# Reshaping a nanobody against a Marivirga lumbricoides ATPase

The target is an ATPase from Marivirga lumbricoides, or possibly one domain of it.

Target sequence: MVAIEQINYIKSPSSKIYKTLTTQEGLSNIWTPKLKVKPEIGFVNEFDFDEGYLTKMKVQELRGNKWVLWECIDSDPEWVETKVSFELSENENVTTIVLKHFDWKEMTGFYRWCNYNWAMFLWRLKKYCEK

Starting nanobody: QVQLQESGGGLVQPGGSLRLSCAASGFTNSIGEMRWYRQAPGEEREFVAFIKLYDGTINYADSVKGRFTISRDNGKNTLYLQMNSLKPEDTAVYFCVARYLFDLNSWGQGTQVTVSS

Structures and outcomes here are computed rather than measured, with each substitution's effect inferred from the predicted interface. Residues are numbered sequentially, not by an antibody scheme.

The nanobody starts with its CDR3 loop against an aromatic, largely helical surface, where its Phe102 meets the target's Trp31, Trp79 and Trp118. CDR1 lies along the target helix carrying Trp113 and Met120, and CDR2's Tyr54 rests on target Phe110 and Trp113. Framework residues Tyr37 and Arg45 make polar contacts with target Glu51.

Each mutant is compared with the baseline, the best design so far.

## Y54H/F102W

Two aromatics change together: Tyr54 becomes histidine, and Phe102, among the target's tryptophans, becomes tryptophan itself. The mutant ranks worse and is dropped. It has no reliable pose, so neither lost tyrosine packing nor crowding by the larger ring can be singled out.

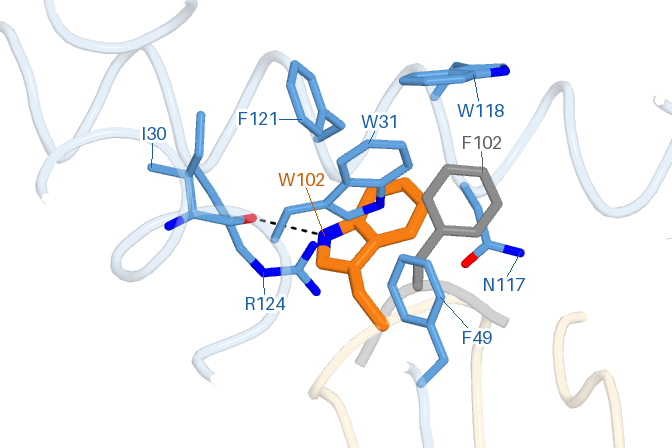
F102W, with the old side chain in gray, the new in orange, and target residues including Trp31 and Trp118 in blue. Throughout, dashed lines are the polar contacts of just the one model drawn; a bond that most other predictions lack is treated as absent in the text.

## D103Y

CDR3's Asp103, which only grazes target Trp31 and Phe49, becomes tyrosine. Predicted binding is stronger, making this the baseline. The ring lies against target Phe49 and Tyr53, an aromatic patch that probably suits it better than a carboxylate. Nearby, the binder's Leu101 trades target Tyr53 and Phe110 for Met120.

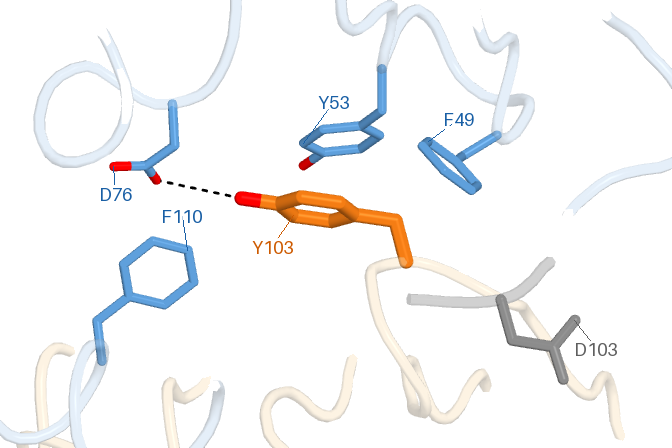
D103Y near target Phe49 and Tyr53, with the old binder laid onto the new pose.

## N105H

Histidine replaces CDR3's Asn105, which skims the target strand and loop at Phe49, Asp50 and Glu51. The ranking is essentially unchanged, and the baseline stays. The histidine merely brushes target Asp50, apparently adding little.

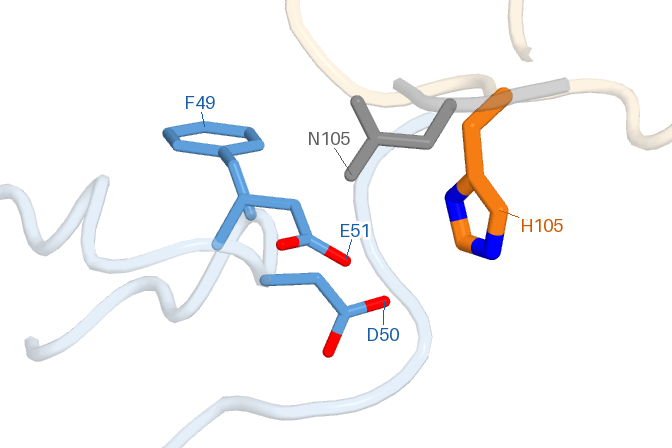
N105H beside target Phe49, Asp50 and Glu51.

## F102Y

This substitution adds a hydroxyl to the binder's Phe102, which nestles among target Trp31, Trp79, Cys114, Asn117 and Trp118. It comes out behind in the prediction, so phenylalanine stays. The pose is too uncertain to read, though burying a hydroxyl in this mostly nonpolar pocket could be costly.

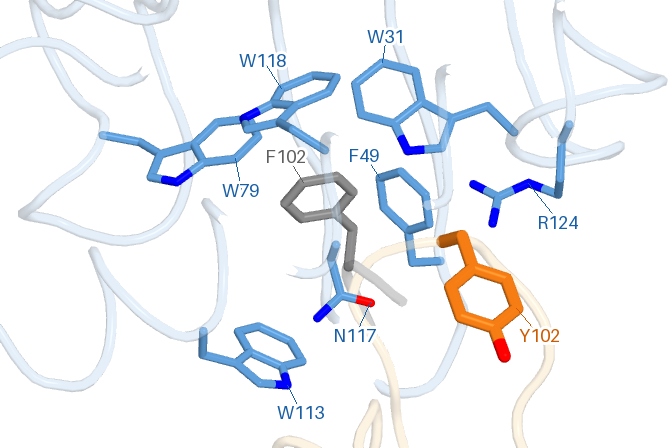
F102Y among target Trp31, Trp79, Asn117 and Trp118.

## Y100E

CDR3's Tyr100, in marginal contact with target Trp113, becomes glutamate. The change is expected to enhance affinity and joins D103Y in the baseline. Glu100 hardly reaches the target either, so its own contacts do not explain the gain. The loop may settle differently: the binder's Leu101 gains packing with target Trp79 and Trp113, while its Phe102 leaves target Trp79 and Cys114.

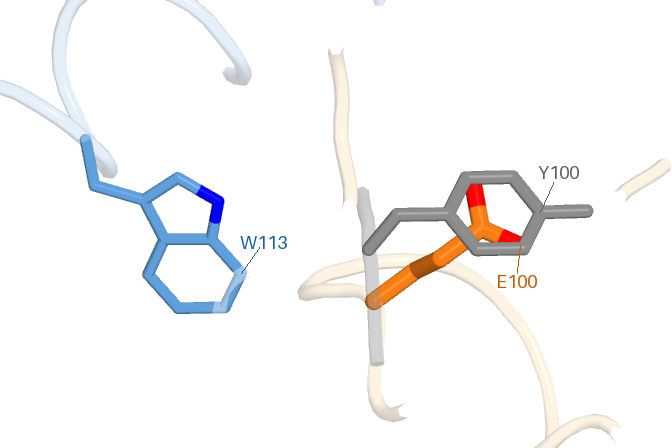
Y100E next to target Trp113.

## F27I

In CDR1, Phe27 leans on target Met120. Swapping it for isoleucine weakens predicted binding, and the swap is discarded. Ile27 finds no consistent partner, suggesting that the shorter, branched side chain cannot reach the methionine.

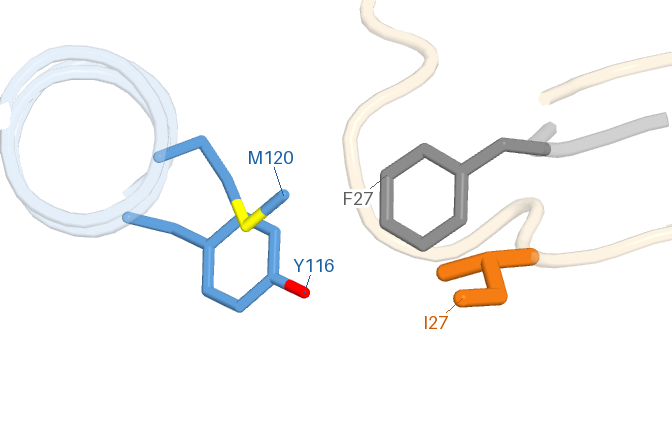
F27I with target Tyr116 and Met120.

## I31V/G32D

CDR1's Ile31 and Gly32, both lightly touching target Trp113, become valine and aspartate. This pair ranks far worse and is set aside. No dependable pose emerges. A charged side chain may fit poorly where glycine had none, but the two effects cannot be separated.

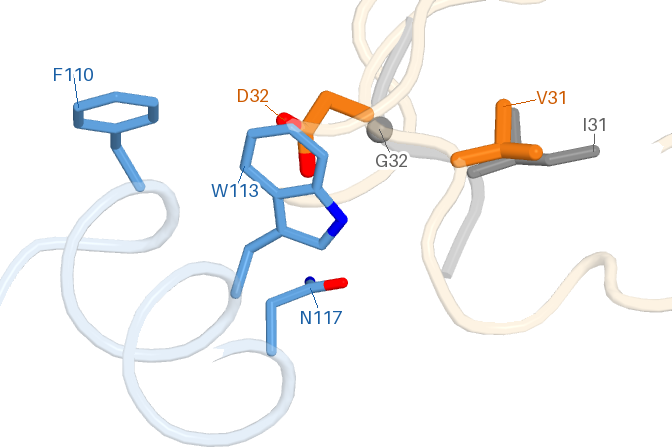
I31V/G32D laid onto the earlier design's pose, near target Phe110, Trp113 and Asn117.

## L104Q/N105H

Glutamine replaces the binder's Leu104, which sits against target Pro33, Lys34 and Phe49. Histidine again replaces its Asn105, which is at the fringe of target Phe49, Asp50, Glu51 and Tyr53. Predicted binding is much stronger, and both substitutions enter the baseline.

Gln104 keeps target Pro33 and Phe49, while His105 now presses against target Phe49 and Tyr53. N105H alone made no clear difference on an earlier baseline, so its ring may need Gln104 or Glu100 to settle here. Glutamine could also contribute in its own right.

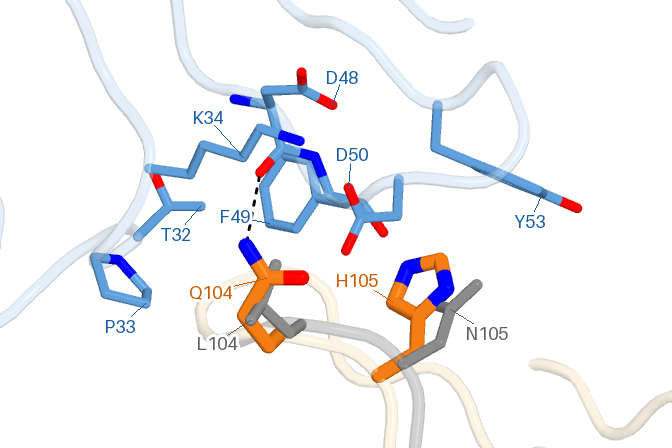
L104Q/N105H with target Pro33, Lys34, Phe49 and Tyr53.

## G32S

The binder's Gly32, still scarcely touching target Trp113, now changes alone, to serine. This is predicted to diminish binding sharply, so glycine stays. The mutant cannot be placed with confidence. Together with I31V/G32D, it suggests that the position has no room for a side chain or needs glycine's backbone freedom.

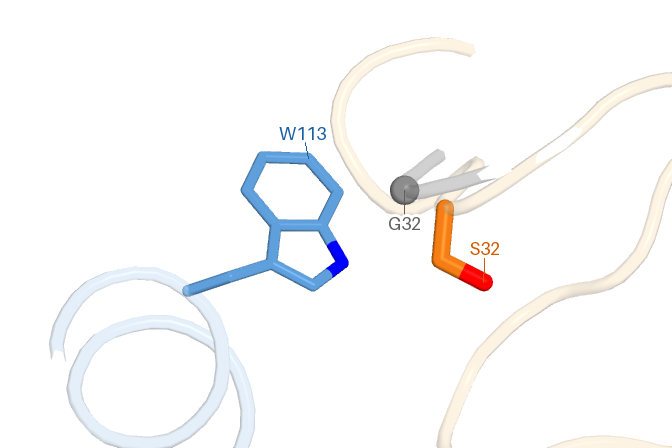
G32S beside target Trp113.

## R99V

CDR3's Arg99 lies along target Tyr53 and Trp113 and forms a salt bridge with target Asp76. With valine there, the design falls far behind in the prediction and is dropped. Val99 only brushes target Trp113, presumably lacking both the length for the packing and the charge for the bridge.

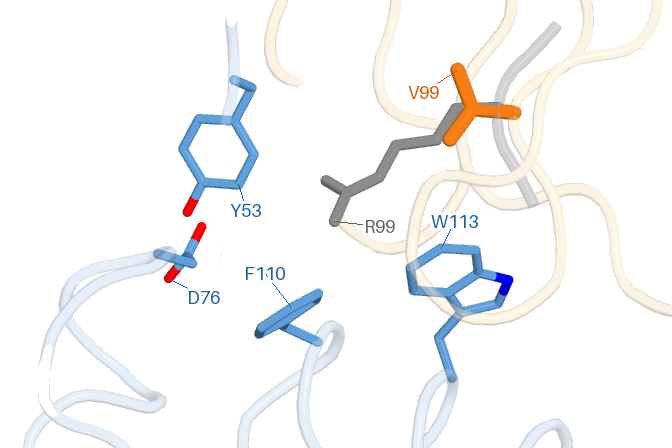
R99V with target Tyr53, Asp76 and Trp113.

## E100T

In the current baseline, the binder's Glu100 forms a salt bridge with target Arg124. Substituting threonine is expected to reduce affinity greatly, so glutamate remains. Thr100 makes only glancing contact with target Trp113 and Tyr116, and the pose shifts, moving the binder's Phe27 from target Met120 to Tyr116. The charge pair may help hold the nanobody's orientation.

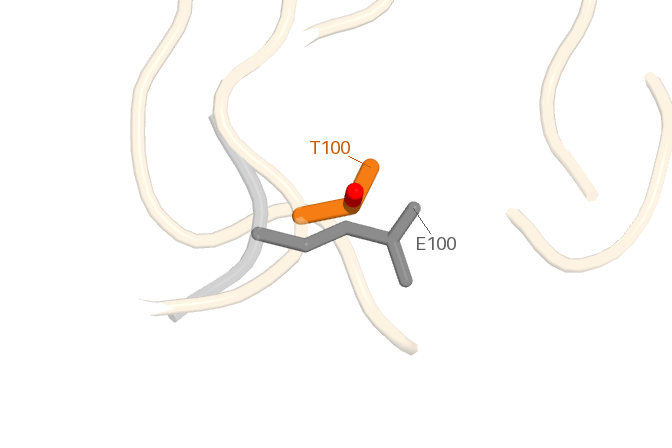
E100T with the old binder laid onto the new pose and no target residue close enough to draw.

## L101Q/F102L

The binder's Leu101 contacts target Trp79, Trp113, Cys114 and Asn117, while its Phe102 contacts target Trp31, Asn117, Trp118 and Phe121. They become glutamine and leucine. Predicted binding is much weaker, and neither is kept.

Gln101 retains only target Trp113. Leu102 reaches target Trp31, Trp79 and Asn117 but loses Trp118 and Phe121, and the salt bridge from the binder's Arg99 also disappears. Poorer filling of the hydrophobic pocket is a likely cause, though each substitution's share is unknown.

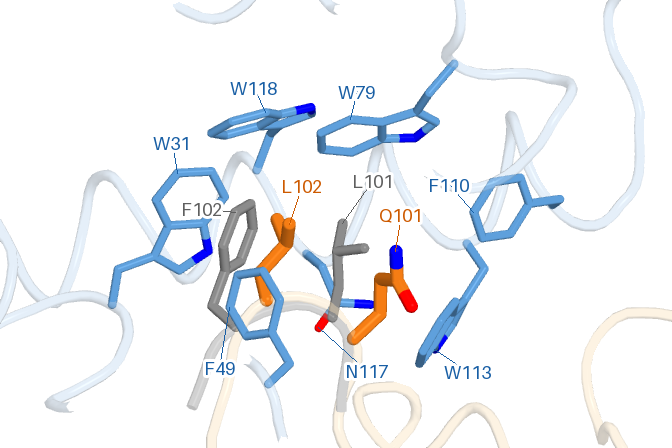
L101Q/F102L among target Trp31, Trp79, Trp113 and Trp118.

## R99K

Lysine preserves the charge of the binder's Arg99, which engages target Tyr53, Trp113 and Asp76. The mutant ranks far worse, leaving the baseline intact. Lys99 keeps only the packing against target Tyr53, and the binder's Glu33 loses its hydrogen bond to that tyrosine. Charge alone seems insufficient without arginine's reach and flat guanidinium group.

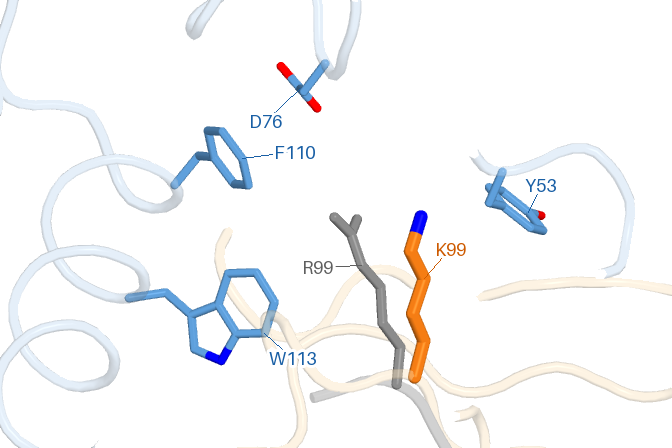
R99K near target Tyr53, Asp76 and Trp113.

## Y103W

The binder's Tyr103 by now rests on target Arg124 and shares a backbone-to-backbone hydrogen bond with target Trp31. Tryptophan in its place comes out about level in the prediction, so tyrosine stays. Trp103 keeps both interactions and adds target Asn29, Ile30 and Pro33. The extra packing brings no evident benefit, perhaps because either ring already supports the contacts that matter.

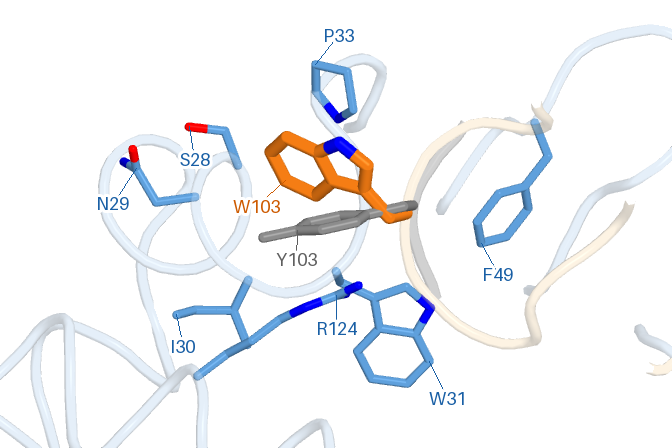
Y103W with target Asn29, Ile30, Trp31, Pro33 and Arg124.

## R99F

An aromatic ring replaces the binder's Arg99, amid target Tyr53, Trp113 and Asp76. Predicted binding drops steeply, and arginine is retained. Phe99 sits against target Glu51 and Tyr53, while the binder's His105 leaves the target's aromatic patch for Asp50 and the Phe49 backbone. Like valine and lysine, phenylalanine loses the salt bridge and the packing with target Trp113, a plausible shared cause.

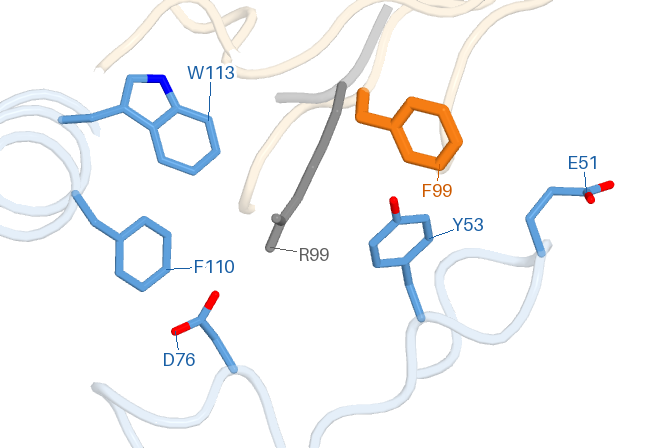
R99F with target Glu51, Tyr53, Asp76 and Trp113.

## Y100E/D103Y/L104Q/N105H

The best design carries these four CDR3 substitutions. It ranks far better than the start and has a confidently predicted interface, although whether it really binds is unknown.

Final sequence: QVQLQESGGGLVQPGGSLRLSCAASGFTNSIGEMRWYRQAPGEEREFVAFIKLYDGTINYADSVKGRFTISRDNGKNTLYLQMNSLKPEDTAVYFCVARELFYQHSWGQGTQVTVSS

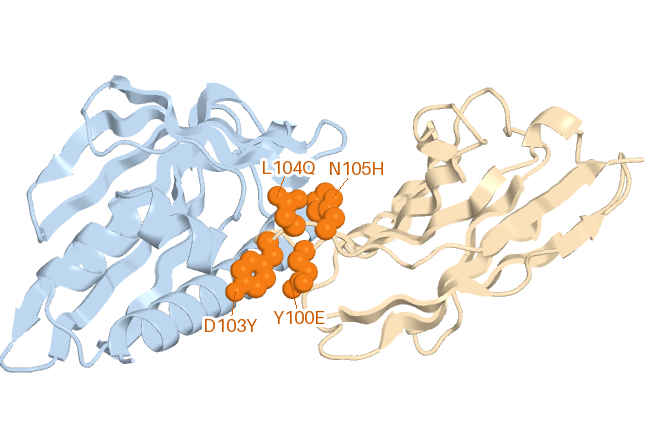
The final complex, with the target in pale blue, the binder in pale orange and the Y100E/D103Y/L104Q/N105H side chains as orange spheres.

## What this target wants from a binder

The predictions favor a hydrophobic CDR3 center supported by salt bridges. The binder's Leu101 and Phe102 fill the target's tryptophan-rich pocket, while its Arg99 pairs with target Asp76 and its Glu100 with target Arg124. Binder position 103 suits an aromatic, either tyrosine or tryptophan. Gln104 and His105 are favored together, covering target Pro33, Phe49 and Tyr53. In CDR1, the preference is for Phe27 against target Met120 and for glycine at 32.

On the binder, the predictions argue against replacing Arg99, even with lysine, giving up the acid at 100, shortening Phe27 or adding a side chain at 32. They also favor leaving Phe102 alone: tyrosine ranks worse by itself, as do tryptophan and leucine in the pairs tried.